Editing a nanobody against a bacterial TusA family sulfurtransferase

The only cysteine of the target, a bacterial TusA family sulfurtransferase, sits where a loop runs into a helix bearing both hydrophobic and polar side chains.

Target sequence: MSGSIKPNFFLDISSDFCPMTFVKTKLQLQKMASGEILEVKLSEGEPLESVPENVELDGHKIISIKPNGNDSRVLIKKA

Starting nanobody: QVQLQESGGGLVQAGGSLRLSCAASGTTISYFAFGWYRQAPGKERELVAGISDRGRAGYADSVKSRFTISRDNAKNTVYLQMNSLKPEDTAVYYCAAYDLRRGLKTYWGQGTQVTVSS

The two are predicted to dock like this:
């Protein structure tokens, strides 16, 4: 399913660290309509733990998390 | 109204240490993330350390292993321990708070000067 999903927006935060990783993600999601899909590129380690956690606390859905070289791609559905 | 007050800045010799404090008033900080920013004359403000509401910390490469951010929710205070200070660390240091429950409303302190002499 996730491989066929085309995101509406893309955000590259692979060069950011806490708190800007999830701050930038939340700001982008605030601009989106319910049901829209955001793809986030982020680094391994702390961002991969904190960004999905923070997004789910806000009520959004994590569709997938996929490795992509030294970073990961997270698909998020706006609640 | 939420207010942030930084303290602990001053003049220190290279290789020395300082501990900055960011005291919050007007709210409890349990649902806030924080960042320590710095701005040297003629430079853009840069984030050097951050801490989530759950205590996860991150650092800019230029300060990693030398600076430690921490929080004490009971004291409504966030700290920046700065060790092995270098002249390039000279800047005004600002505390920023992000209200994670109220649309990321952002609060800034007035800043505290840190000067590192060689």
């Amino acid at each position: 399913m996730s491989g066929s999903i085309k995101p509406n927006f893309f955000l590259d935060i692979s060069s950011d660290f806490c708190p800007m990783t999830f701050v930038k993600t939340k700001l982008q999601l605030q601009k989106m309509a319910s049901g829209e899909i955001l793809e986030v590129k982020l680094s391994e380690g702390e961002p991969l733990e904190s960004v999905p956690e923070n997004v789910e606390l806000d009520g959004h859905k994590i569709i997938s998390i996929k490795p992509n070289g030294n970073d990961s791609r997270v698909l998020i559905k706006k609640a | 109204q939420v207010q942030l007050q930084e303290s602990g800045g001053g003049l220190v010799q290279a290789g020395g240490s300082l501990r900055l404090s960011c005291a919050a008033s007007g709210t409890t900080i349990s649902y806030f993330a924080f960042g320590w920013y710095r701005q040297a004359p003629g430079k853009e403000r840069e984030l050097v350390a951050g801490i989530s509401d759950r205590g996860r910390a991150g650092y800019a490469d230029s300060v990693k292993s030398r600076f430690t951010i921490s929080r004490d929710n009971a004291k409504n205070t966030v700290y920046l321990q700065m060790n092995s200070l270098k002249p390039e660390d000279t800047a005004v240091y600002y505390c920023a708070a992000y209200d994670l429950r109220r649309g990321l409303k952002t609060y800034w302190g007035q800043g505290t000067q840190v000067t590192v002499s060689s």

Every structure and binding effect here comes from a model's predictions, not from measurement. Numbering is sequential along each chain, rather than by an antibody scheme. Each variant is made from and compared with the reference, the best design so far.

Q: What does K105E in the binder's CDR3 do?

A: It is predicted to strengthen binding greatly and becomes the reference. Lys105 has no steady contact and Glu105 only grazes target Leu27, but the pose shifts. Binder Ala33 moves from target Phe22 to Val23, framework Tyr37 hydrogen bonds to target Lys24, and framework Leu47 reaches target Asp16, while binder Arg54 loses its salt bridge to target Glu53. The charge reversal may suit the lysine-rich helix.

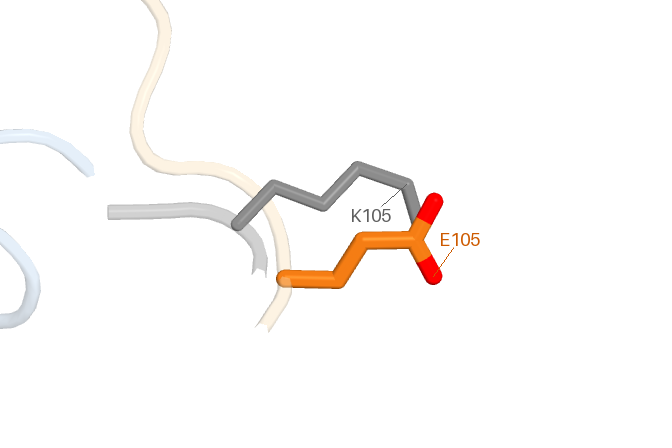
K105E, with the old binder laid onto the new pose, shows the old side chain gray and the new orange; target residues, blue in close-ups, are too distant to appear. In every panel, a dashed line is a polar contact in that particular model; the discussion ignores those that don't recur across predictions.

Q: How does R102G in CDR3 fare?

A: Predicted binding is essentially unchanged, so the reference stays. Arg102 brushes target Gln30, whereas Gly102 hydrogen bonds to it through the backbone. Binder Leu100 loses target Lys26, perhaps offsetting that gain.

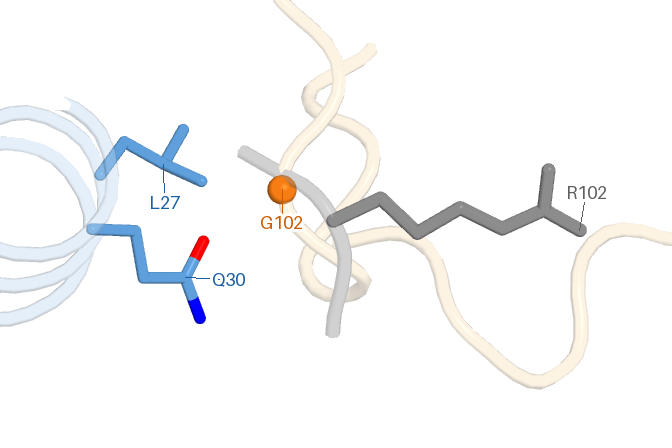
R102G is shown with target Leu27 and Gln30.

Q: What about R56L in CDR2 with L100Y in CDR3?

A: This variant is expected to be a much weaker binder. Leu56 gives up arginine's salt bridge to target Glu46 and most of its contact with Cys18. Tyr100 keeps target Val23 but loses Lys26. Either edit could be responsible.

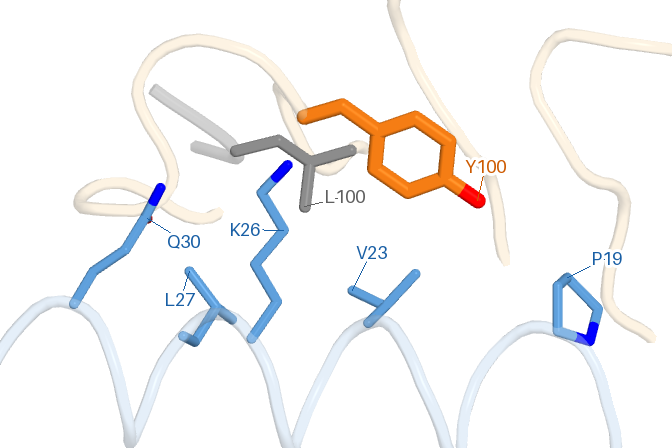
L100Y is shown with target Val23, Lys26 and Gln30.

Q: What follows from Y98I in CDR3?

A: It is predicted to destabilize the complex severely. Tyr98 lies against target Met20, Val23, Lys24 and Leu27, and with isoleucine no reliable pose emerges. A smaller, branched side chain probably cannot span that helix face.

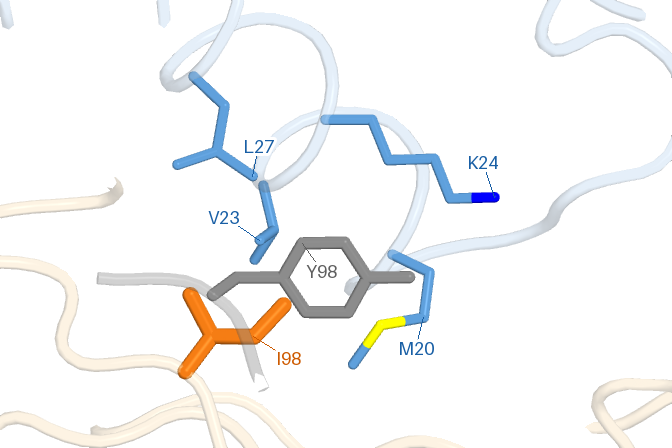
Y98I is shown with target Met20, Val23, Lys24 and Leu27.

Q: How do F34M in CDR1 and R56M in CDR2 fare?

A: Together they are computed to be highly unfavorable. Either residue at binder position 34 only skims target Met20. Met56 keeps contact with target Cys18 but cannot form the Glu46 salt bridge, and binder Leu100 loses target Lys26. The missing charge may matter, though it is not tested alone.

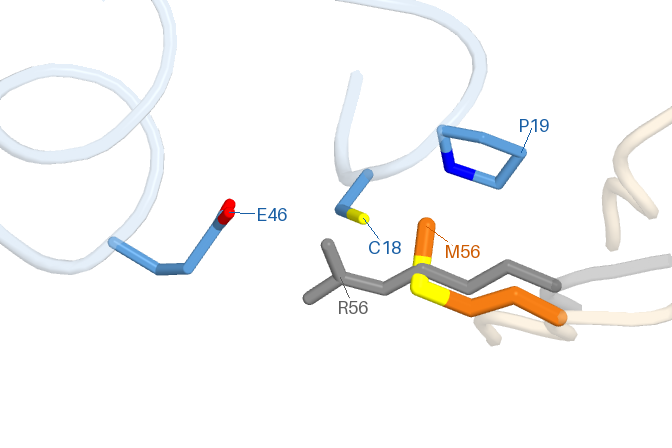
R56M is shown with target Cys18, Pro19 and Glu46.

Q: What happens when S52D in CDR2 accompanies R102G?

A: The variant is predicted to bind more tightly, and both edits carry forward. Asp52 rests on target Pro19 as serine did, and Gly102 only brushes target Gln30. Binder Leu100 trades target Lys26 for a backbone hydrogen bond to Gln30, while binder Arg56 leaves target Cys18. Since R102G alone is neutral, S52D or the pairing seems responsible.

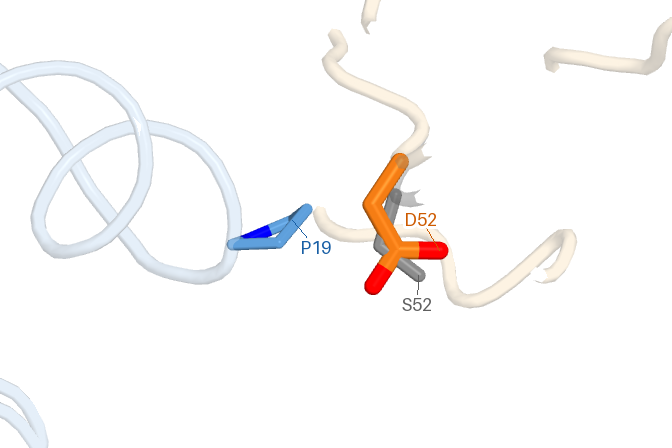
S52D is shown with target Pro19.

Q: What do L100Y and T106D in CDR3 do?

A: They are predicted to weaken binding sharply. Tyr100 adds target Lys26 to its Val23 contact but loses the Gln30 backbone bond. Asp106, like threonine, finds no steady partner, and binder Tyr98 loses target Lys24. The loop may be seated less well.

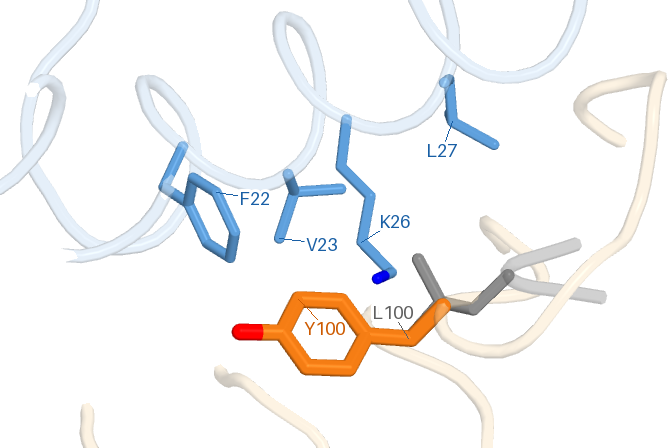
L100Y is shown with target Phe22, Val23, Lys26 and Leu27.

Q: How about D52N and G58D in CDR2, with Y98W?

A: The set is computed to be unfavorable. In a shifted pose, Asn52 leaves target Pro19 for Cys18 and a hydrogen bond to Glu46, and Asp58 leans on target Phe17. Trp98 gains target Pro19 but loses Lys24 and Leu27, and the binder's Tyr37 bond to target Lys24 disappears.

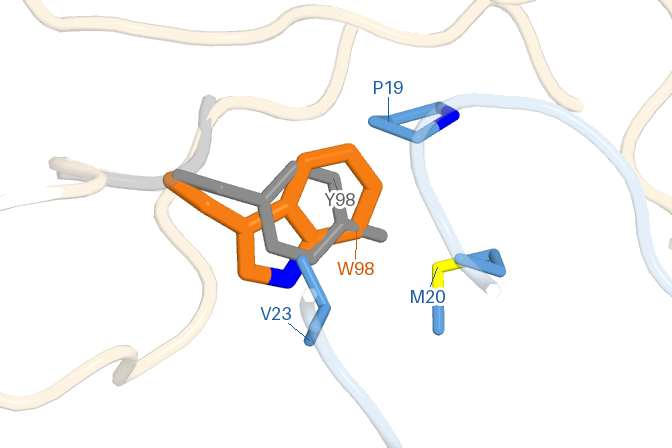
Y98W is shown with target Pro19, Met20 and Val23, the old binder laid onto the new pose.

Q: And D52S with G58D and Y98W?

A: This variant is also predicted to bind more weakly. Ser52 meets target Phe22 instead of Pro19, Asp58 nears the like charge of target Glu46, and Trp98 again leaves target Lys24 and Leu27. The similar shift suggests that one or both shared edits displace the binder.

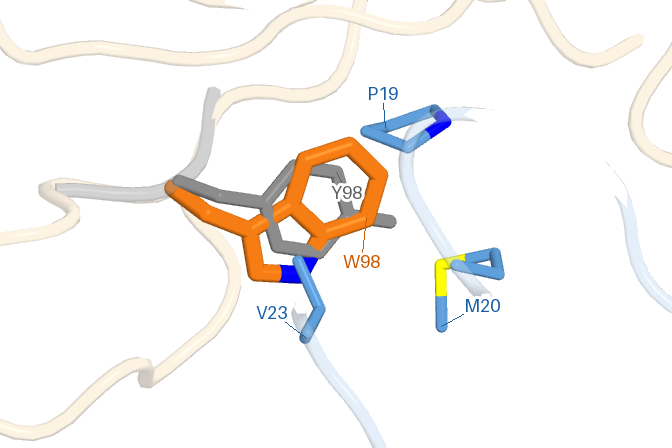
Y98W appears beside target Pro19, Met20 and Val23, the old binder laid onto the new pose.

Q: What comes of G50K and R56H in CDR2, with D99N in CDR3?

A: A much weaker binder is expected. The original residues make only light contacts: Gly50 with target Phe17, Pro19 and Met20, Arg56 with target Pro19, and Asp99 with target Leu27. The variant cannot be placed reliably. Lysine may not fit where glycine sat, but the edits are not separated.

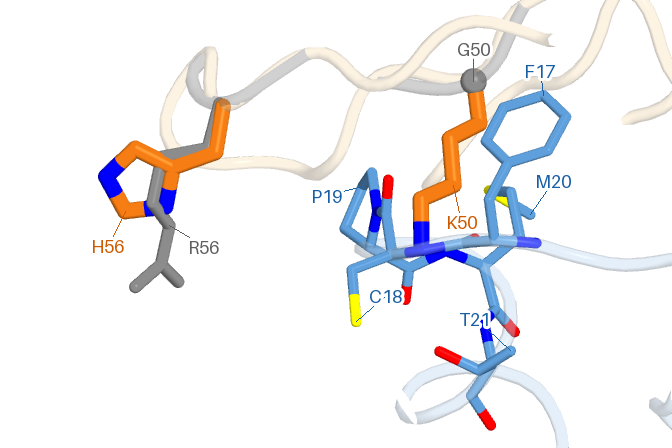
G50K and R56H are laid onto the earlier pose, with target Phe17 through Thr21.

Q: What does S30R in CDR1 do?

A: It is computed to be about neutral and is not kept. Neither serine nor arginine makes steady contact with the target here.

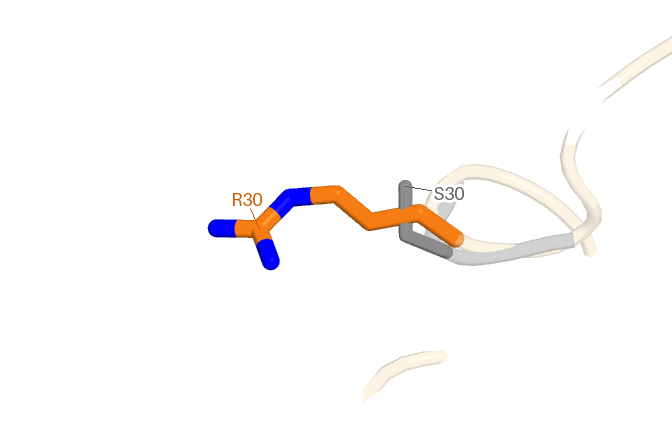
S30R is shown with no target residue close enough to draw.

Q: How do G35R in CDR1 and D99E in CDR3 fare?

A: They are predicted to destabilize the complex greatly. Gly35 just reaches target Met20, whereas Arg35 presses on target Pro19 and Met20. Glu99 loses a faint contact with target Leu27. The pose shifts, breaking the contacts of binder Ala33, Tyr37 and Leu47 with target Val23, Lys24 and Asp16, respectively. Arginine's bulk may force the move.

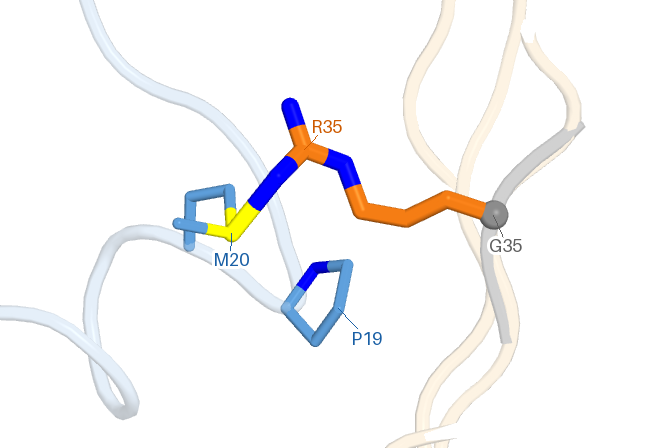
G35R is shown with target Pro19 and Met20, the old binder laid onto the new pose.

Q: What about G35K alone?

A: It is predicted to weaken binding greatly, and no dependable pose remains. As with arginine, a long, charged side chain probably lacks room beside target Met20.

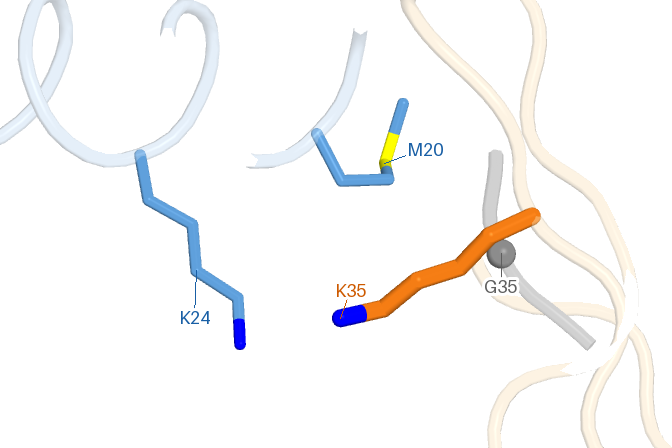
G35K is shown with target Met20 and Lys24.

Q: What results from S30E, D52S and G58D?

A: The combination is computed to be strongly unfavorable. In the reference, Ser30 has no steady partner, Asp52 rests on target Pro19, and Gly58 skims target Phe17, Cys18 and Pro19. The variant's pose is too uncertain for contacts to explain the loss.

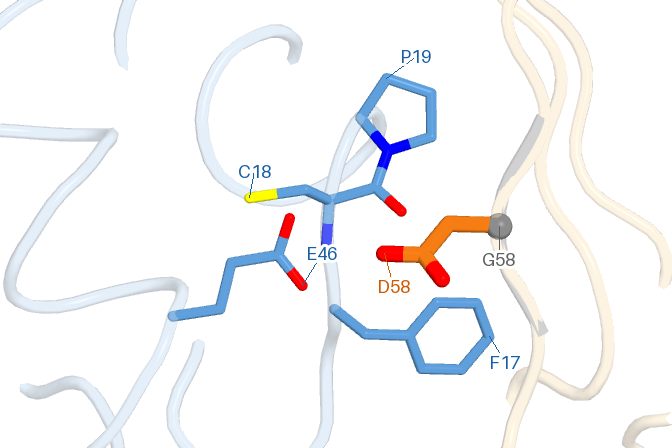
G58D is laid onto the earlier pose, with target Phe17, Cys18, Pro19 and Glu46.

Q: What do L100Y, R101L and T106D in CDR3 do together?

A: They are predicted to stabilize the complex, and this variant becomes the reference. Tyr100 covers target Val23 and Lys26 while keeping the Gln30 backbone bond. Where Arg101 grazed target Gln30, Leu101 lies against target Lys26, plausibly along its hydrocarbon stem. Asp106 gains a salt bridge to target Lys31, and binder Gly103 a backbone bond to target Gln30. The same edits without R101L fare far worse, so leucine appears to enable the other two.

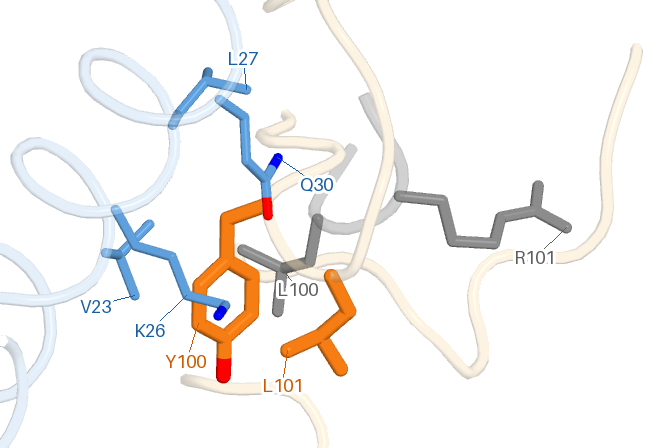
L100Y and R101L are shown with target Val23, Lys26, Leu27 and Gln30.

Q: How does D106K in CDR3 fare?

A: The variant is predicted to bind far more weakly. The salt bridge to target Lys31 vanishes, Lys106 sits near target Lys24, and binder Gly103 loses its bond to target Gln30. Repulsion replacing attraction is the likely cause.

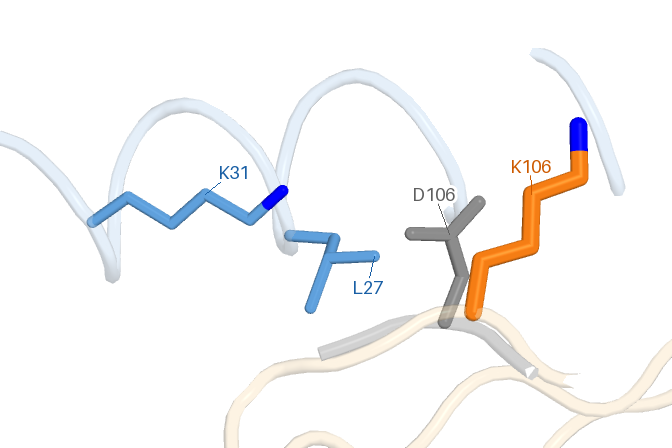
D106K is shown with target Leu27 and Lys31.

Q: What about G58S and Y59R in CDR2?

A: The pair is computed to be very unfavorable. Ser58 gains firmer contact with target Phe17 and a hydrogen bond to the Cys18 backbone, while Arg59, like tyrosine, hardly reaches target Phe17. Binder Gly102 and Gly103 lose their bonds to target Gln30, which may outweigh the local gains.

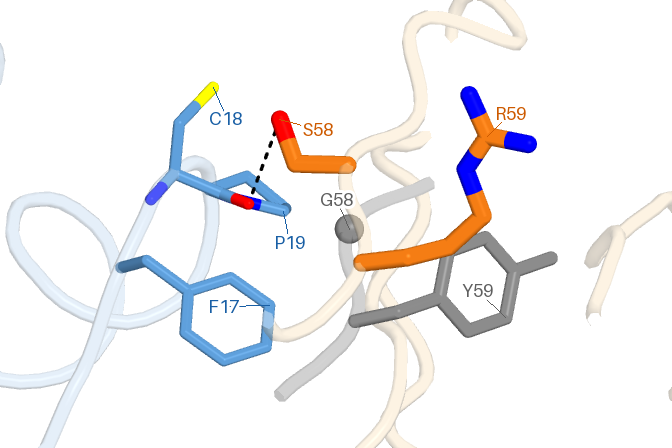
G58S and Y59R are shown with target Phe17, Cys18 and Pro19.

Q: What follows from Y59K, G102E and D106F?

A: This is expected to be a far weaker binder. Lys59 remains marginal at target Phe17, Glu102 loses the bond to target Gln30, and Phe106 trades the target Lys31 salt bridge for Met20 and Val23. Binder Tyr98 and Ala33 lose those two partners, respectively, suggesting that the new ring competes with them.

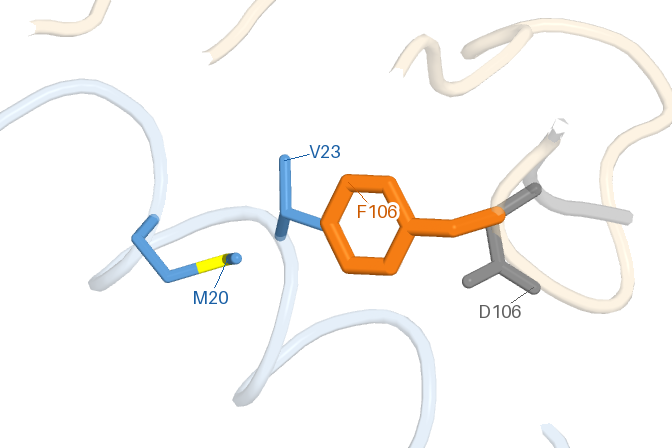
D106F is shown with target Met20 and Val23, the old binder laid onto the new pose.

Q: How do F34Y and G102D fare?

A: They are predicted to weaken binding. Tyr34 skims target Met20 as phenylalanine did, while Asp102 loses the backbone bond to target Gln30. Glycine's flexibility may help this turn, though neither edit is isolated.

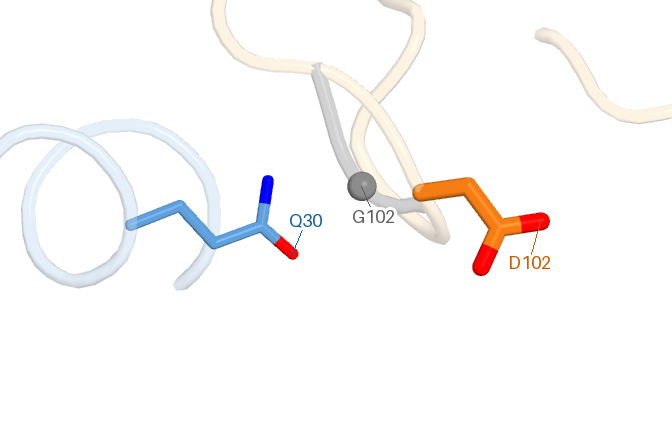
G102D is shown with target Gln30.

The best design carries S52D, L100Y, R101L, R102G, K105E and T106D. It is predicted to bind far more tightly than the start, with a confidently modelled interface.

Final sequence: QVQLQESGGGLVQAGGSLRLSCAASGTTISYFAFGWYRQAPGKERELVAGIDDRGRAGYADSVKSRFTISRDNAKNTVYLQMNSLKPEDTAVYYCAAYDYLGGLEDYWGQGTQVTVSS

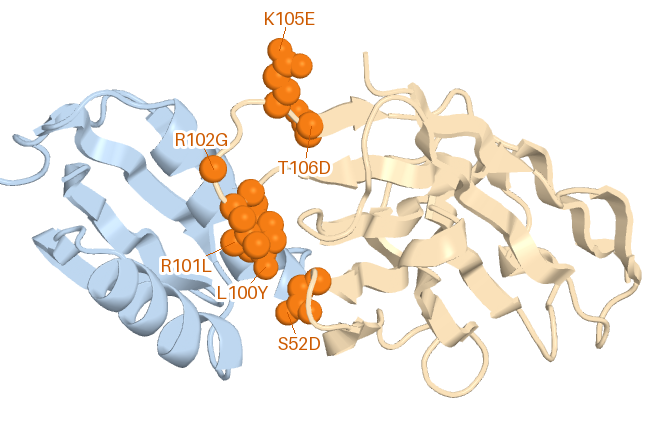
The final complex shows the target pale blue, the binder pale orange and the side chains changed from the start as orange spheres.

The predictions favor a binder that covers the target helix with aromatic and aliphatic side chains: Tyr98 across target Met20, Val23, Lys24 and Leu27, and Tyr100 paired with Leu101 around target Lys26. Binder Ala33 meets target Val23, Tyr37 bonds to target Lys24, and binder Leu47, Asp52, Arg56 and Ala60 hold the target stretch from Asp16 to Met20. They also favor acidic residues at binder positions 105 and 106, the latter facing target Lys31, and glycines at 102 and 103 that offer backbone to target Gln30.

They disfavor long, positive side chains at binder position 35, lysine at 106 and isoleucine at 98. Replacing binder Gly50, Arg56 or Gly58, or introducing Trp98 or an acidic residue at 102, also looks costly, though that evidence comes only from combined edits.